# Designing a minibinder against CseB

The target was the transcriptional regulatory protein CseB from Rhodobacterales.

Target sequence: MEKLTKILHIEDDPAILEITDIALTVIGGFEVEQADCGEKGLACIQRFKPDLILIDVQMPGMTGPETLVEIRKLQEFQRIPAIYMTAKLLGVPKGELEGACNLGVIPKPFDPTTLSQQIIAMWETREEHAA

Starting binder sequence: SSEKEELEAGIAELYRMADELFAEVKRAEREGADPKVIRMLQIKYKLNRLMIALHERFLAQLN

Computed backbone of the complex, before any changes:
């Protein structure tokens, strides 16, 4: 099983960026890079080479699903695992969040003290979702 | 229940967790726990307080 070490977090809300940074770096021990929009996530991914993308569904400009489509056009990231974060739920397209390499959804609000544990659990079951 | 009621319930849960974390910090300080353990508990408390503020902002936007 590959180790989960590097997470690219793509989220436009500054408060959620701050909370998630602390939760994943200080509590979770992950190496985290953050982008505040889909375009910036695309711009940094080849340099950062994350193991996992944590991405908001609804963002101005490129949505989360649109961003993942573009990321997965890149040869080395065609199968990159992703977890969506989403507020409930009005206007979220059914099925758009599904996909072979998508590990699931973390609803907002979330518990920042256990976020890293939740992500690790989803990561550890990813072989079943990738098949 | 409504989206508002779910959010209010979540906020109440966060306040309950804040009380528990605060008590854990105070017990650890009183018992002379490893400073790194105390600092981790303080960080968790800070995060819980930040989440409360965020959720209260979301609740206000529903009105």
């Amino acid at each position: 099983m590959e180790k989960l070490t590097k997470i690219l977090h793509i989220e436009d809300d500054p408060a959620i960026l701050e909370i998630t940074d602390i939760a994943l770096t200080v509590i979770g021990g992950f190496e985290v890079e953050q982008a505040d929009c889909g375009e910036k996530g695309l711009a940094c991914i080849q340099r950062f080479k994350p193991d996992l993308i944590l991405i908001d569904v609804q963002m101005p400009g490129m949505t989360g699903p649109e961003t993942l489509v573009e990321i997965r056009k890149l040869q080395e990231f065609q199968r990159i695992p992703a977890i969506y974060m989403t507020a409930k739920l009005l206007g979220v397209p059914k099925g758009e969040l599904e996909g072979a390499c998508n590990l699931g959804v973390i609803p907002k609000p979330f518990d920042p003290t256990t976020l890293s544990q939740q992500i690790i659990a989803m990561w550890e079951t990813r072989e079943e979702h990738a098949a | 229940s409504s989206e508002k009621e779910e959010l209010e319930a979540g906020i109440a849960e966060l306040y309950r967790m804040a009380d528990e974390l605060f008590a854990e910090v105070k017990r650890a300080e009183r018992e002379g726990a490893d400073p790194k353990v105390i600092r981790m508990l303080q960080i968790k408390y800070k995060l819980n307080r930040l989440m409360i503020a965020l959720h209260e902002r979301f609740l206000a936007q529903l009105n």

The structures and binding effects described here may be plausible, but all were computed and none was measured.

## Helix 2 and the target helix

The binder mutation L54T was predicted to give much tighter binding than the starting design, which could not be placed reliably on the target. In the variant, T54 on the binder's second helix rested against A15 and I16 in a target helix. Threonine's shorter side chain may have let the helices approach where leucine was too bulky, though there were no earlier contacts to compare. This variant became the current lead.

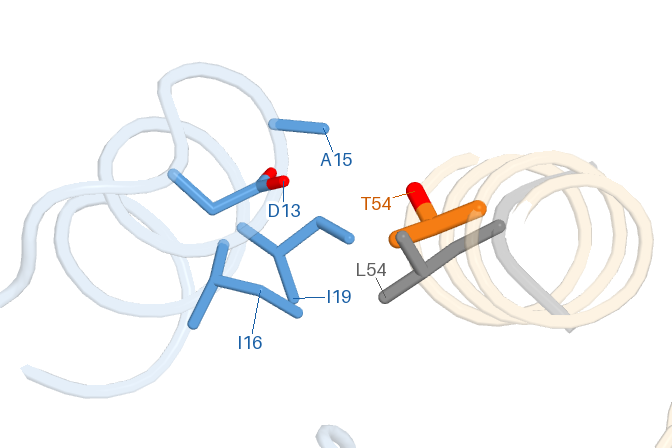
L54T beside target D13, A15, I16 and I19, with the old side chain gray, the new one orange and target residues blue. Dashes in these pictures mark polar contacts in a single prediction; the description keeps to bonds found in a majority of the models.

Adding L50K made a better predicted binder. The leucine had leaned on target I19; lysine kept that contact and formed a salt bridge with target E18, while binder M51 gained a contact with target I16. Lysine probably suited this spot because its carbon chain could cover a hydrophobic neighbour while its charged tip reached the acid. K50 was carried forward.

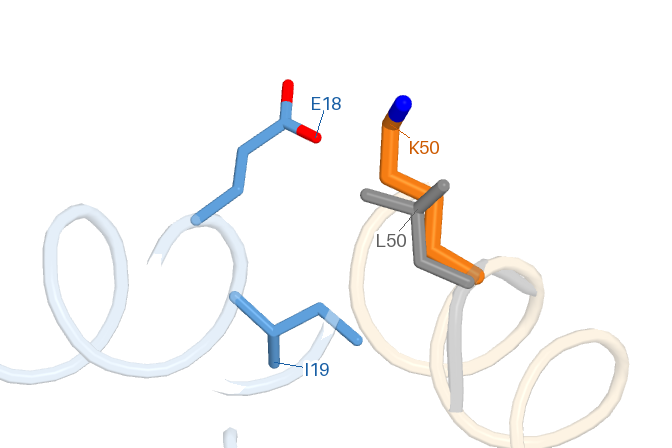
L50K with target E18 and I19.

## Around the target loops

The L14N variant came out far behind the current lead in the prediction. L14, on binder helix 1, had packed against target P109, whereas asparagine only grazed P109 and F110. Binder M51 also lost touch with that proline. A polar amide was presumably a poor substitute for leucine against the nonpolar ring, and L14 stayed.

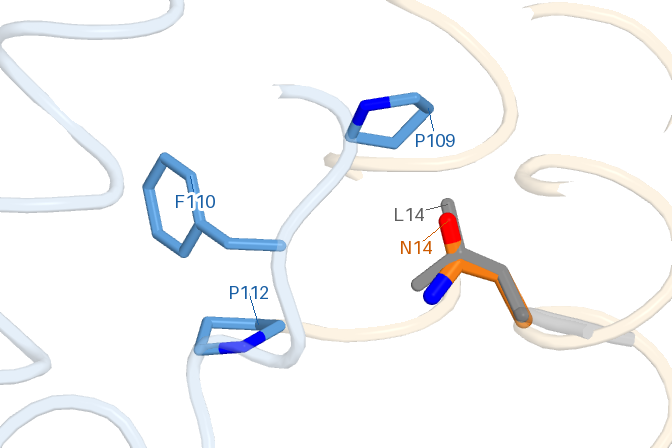
L14N with target P109, F110 and P112.

L7I/Q61R was predicted to bind more weakly and was dropped. Either side chain at binder position 7 merely brushed target P109, and neither at 61 held a lasting contact. Elsewhere, binder L14 gained target D111, but binder I43 left target V26, and binder R57 and F58 lost their salt bridge and packing, respectively, with target D13. Those losses may account for the result, but the local contacts did not reveal which mutation caused them.

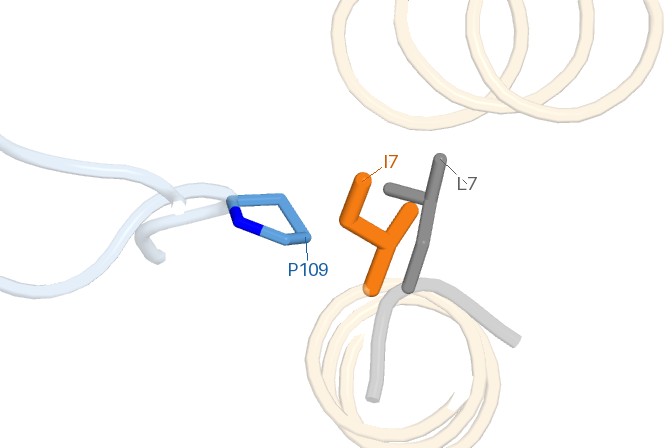
L7I next to target P109.

E6R/H55W was a poorer predicted binder. Binder E6 had only skimmed target A87 and L90, while arginine hydrogen-bonded to the backbone of target A87 and K108 and lay against L89. Binder W55 met target P109, as histidine had. However, binder L14 lost target P109 and binder T54 lost target A15. The new hydrogen bonds apparently did not repay the disturbed packing, and neither mutation was kept.

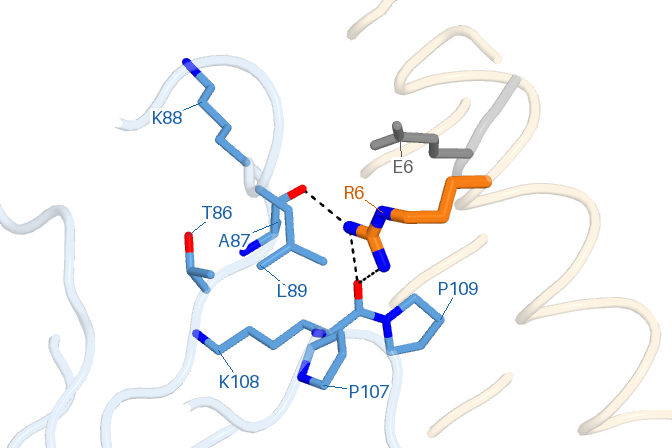
E6R among target residues including A87, L89 and K108.

## Helix 2 between the target helix and loop

With K44Q/M51F, predicted binding was much weaker, and the binder sat differently on the target. Binder M51 had spanned I16 and I19 of the target helix and P109, F110 and P112 of the loop; phenylalanine reached only target K108 and P109. Binder position 44 traded target I27 and T113 for I19 and P112. A rigid ring may not have fitted where flexible methionine did, although K44Q could also have contributed.

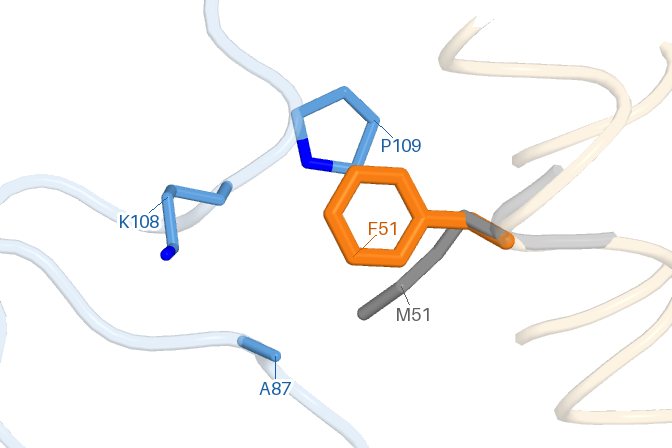
M51F with target A87, K108 and P109, the old binder superimposed on the new pose.

E3D/H55N fell far behind in the prediction, with no dependable placement on the target. In the current lead, binder E3 had made glancing contact with target K88, and binder H55 had rested on target P109. Losing the histidine ring against proline seemed the likelier cause, but the two mutations were not tested separately.

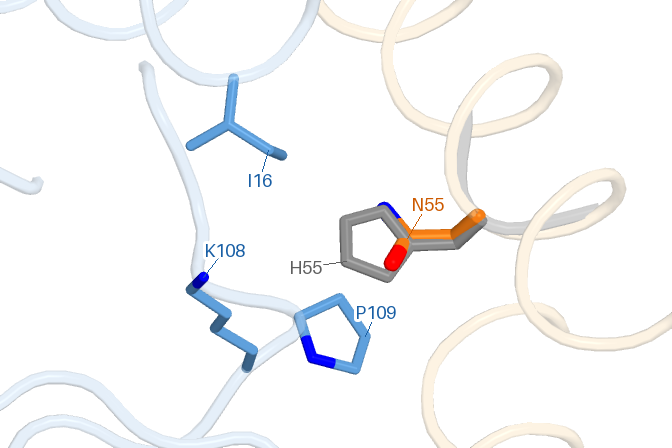
H55N with target I16, K108 and P109, the variant overlaid on the earlier design's pose.

L47M was a far poorer predicted binder. Binder L47 had nestled among target I19, I22, A23 and P112, and with methionine no convincing complex emerged. Both residues are hydrophobic and similar in size, so the pocket seemed to depend on leucine's compact, branched shape.

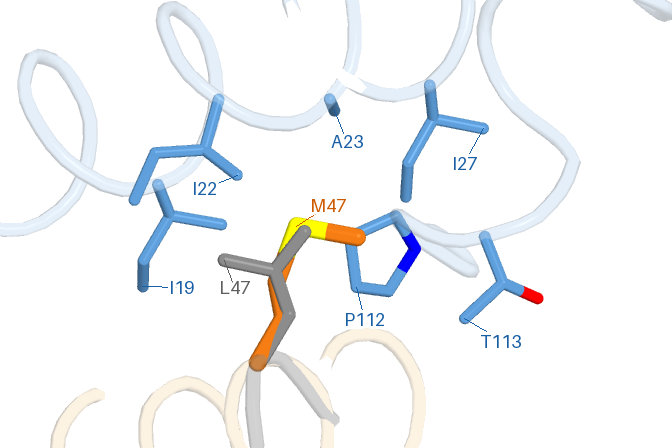
L47M near target I19, I22, A23 and P112, the variant placed in the earlier design's pose.

M51G was predicted to bind much more weakly. Glycine removed the whole side chain that had joined target I16 and I19 to the P109, F110 and P112 loop, and the binder's position became uncertain. An unfilled hydrophobic space was the likely cost, perhaps compounded by glycine's tendency to destabilize helices. The current lead remained L50K/L54T.

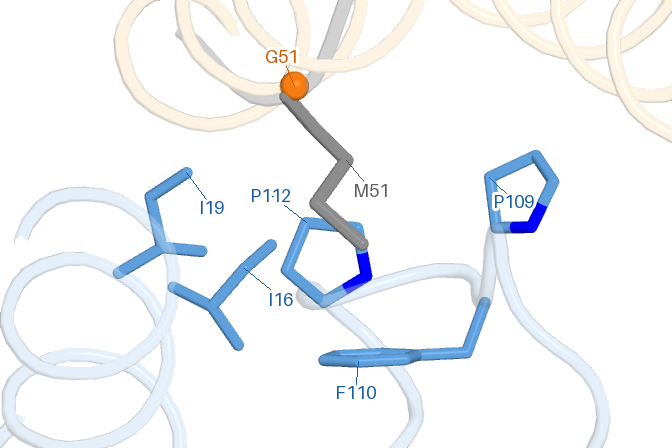
M51G with target I16, I19, P109, F110 and P112, the variant superimposed on the earlier design's pose.

## Helix 1 and the edges of the interface

Y15K/M17R came out ahead in the prediction. Binder M17 had simply lain against target D111, and arginine turned that contact into a salt bridge. Position 15 had no persistent target partner before or after. Binder L14 also picked up target D111, while binder M51 gave up target P109. The charge pair offered the simplest explanation, though a contribution from Y15K could not be excluded. Both mutations entered the current lead.

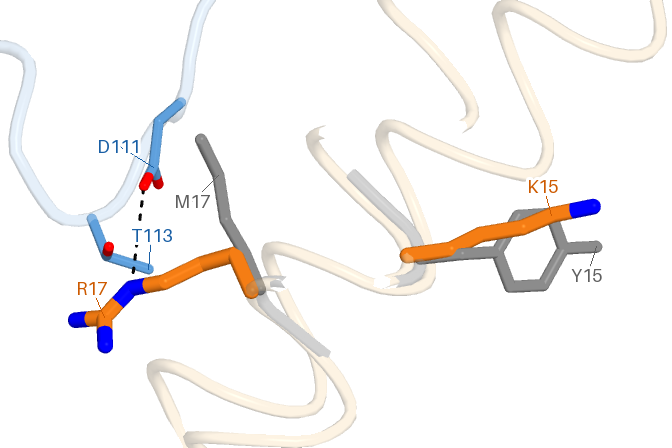
M17R and Y15K with target D111 and T113.

E3F left predicted binding about the same. Binder E3 had no stable contact in this lead, and phenylalanine reached target A87 and K88. Extra packing so near the binder's terminus apparently added little, and the mutation was not adopted.

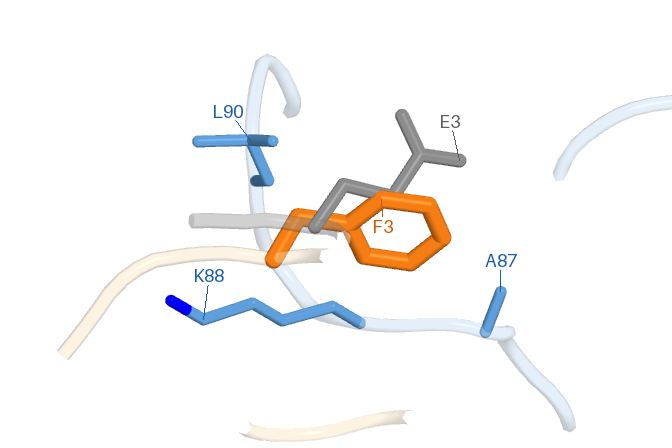
E3F beside target A87, K88 and L90.

R17E made a poorer predicted binder. It replaced the salt bridge to target D111 with two negative charges close together, and binder L14 lost its contact with D111 as well. Repulsion was the natural reading, consistent with a preference for positive charge here, and R17 was retained.

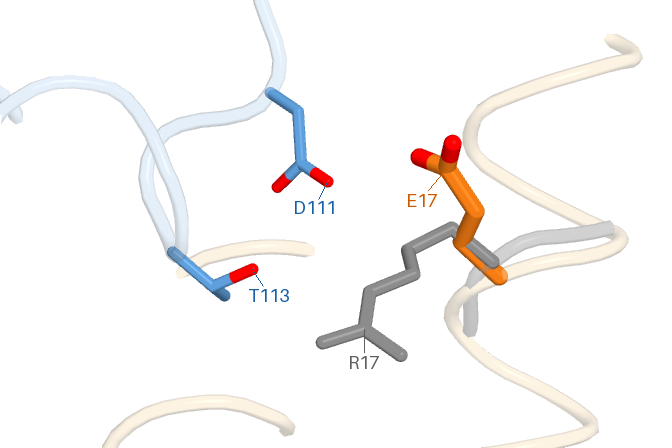
R17E with target D111 and T113.

The E6L variant came out roughly level with the current lead in the prediction. Glutamate and leucine at binder position 6 both lay against target L90, so making this contact more hydrophobic brought no evident benefit. E6 stayed.

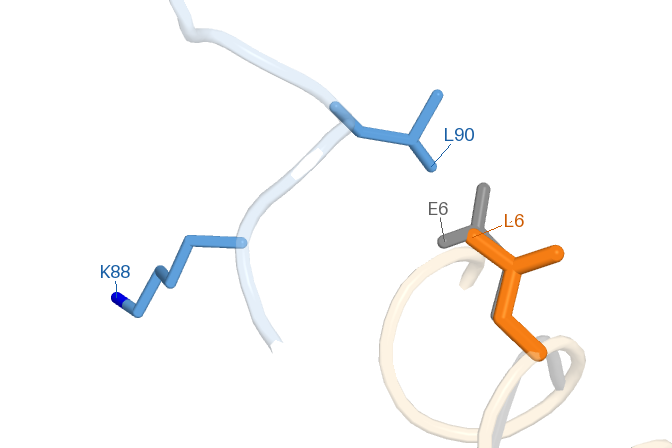
E6L alongside target K88 and L90.

## The hydrophobic patch and its acidic flanks

For M51E, the prediction was much weaker binding. The binder's methionine had been surrounded by target I16, I19, F110 and P112, and the glutamate variant found no well-defined binding position. Burying a carboxylate among nonpolar residues would strip away its water without supplying a partner, which probably explained the loss.

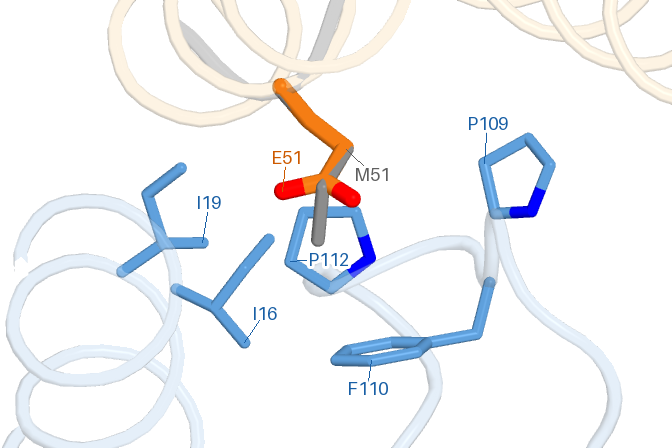
M51E with target I16, I19, P109, F110 and P112, the variant overlaid on the earlier design's pose.

R17E/F58L came out far behind in the prediction. Binder E17 again faced the like charge of target D111. Binder F58 had covered target D13 and I16, but leucine kept neither contact. Because R17E alone had cost less in the same lead, F58L appeared to add its own penalty, plausibly because leucine lacked the ring's reach.

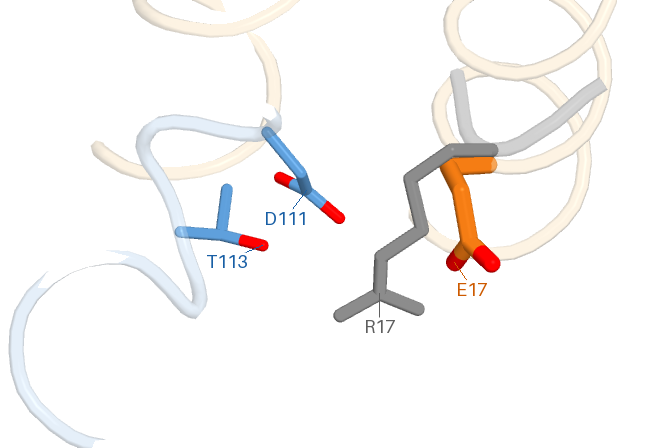
R17E from the double variant, with target D111 and T113.

L47F was predicted to bind far more weakly. Where the binder's leucine had fitted among target I19, I22, A23 and P112, phenylalanine left the complex without a reliable arrangement. The ring was probably too large, and together with L47M this suggested a pocket selective for shape as well as hydrophobicity.

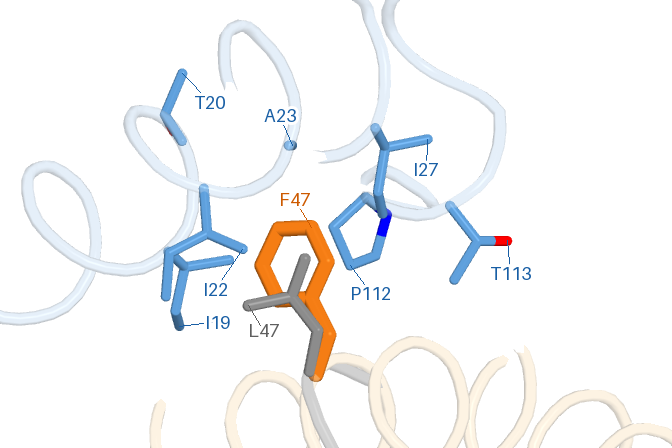
L47F near target I19, I22, A23 and P112, the variant placed in the earlier design's pose.

## The whole interface

The best design was Y15K/M17R/L50K/L54T, a far better predicted binder than the start, with a confidently modelled interface.

Final binder sequence: SSEKEELEAGIAELKRRADELFAEVKRAEREGADPKVIRMLQIKYKLNRKMIATHERFLAQLN

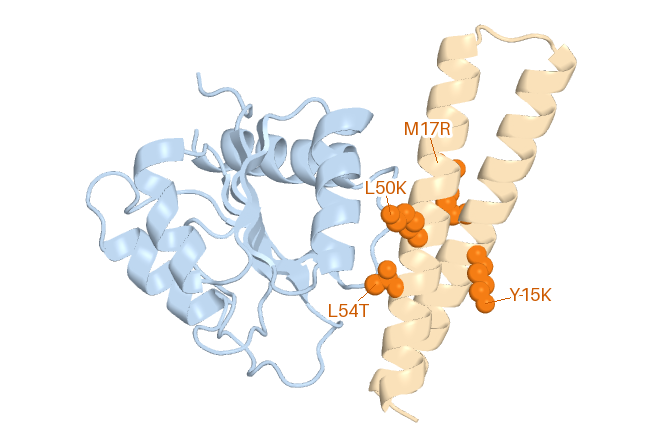
The final complex, with the target pale blue, the binder pale orange and side chains that differ from the start as orange spheres.

The predictions favored a closely fitted hydrophobic centre on binder helix 2: leucine at 47 against target I19, I22, A23 and P112, methionine at 51 across target I16, I19, F110 and P112, and the small threonine at 54 against target A15 and I16. Around it, they favored nonpolar L14 on target P109 and aromatic F58 over target D13 and I16. Binder I43 on target V26, K44 on target I27 and T113, and H55 on target P109 extended the packing, though none was tested alone.

At the rim, the predictions favored positive side chains opposite the target's acids, with binder K50 paired to E18 and binder R17 to D111. Binder R57, never mutated, paired likewise with target D13. Added hydrophobicity at binder positions 3 and 6 made little predicted difference. The changes to avoid were reshaping L47, removing or charging the side chain at 51, putting a polar residue at 14, shortening F58, and placing an acid opposite target D111.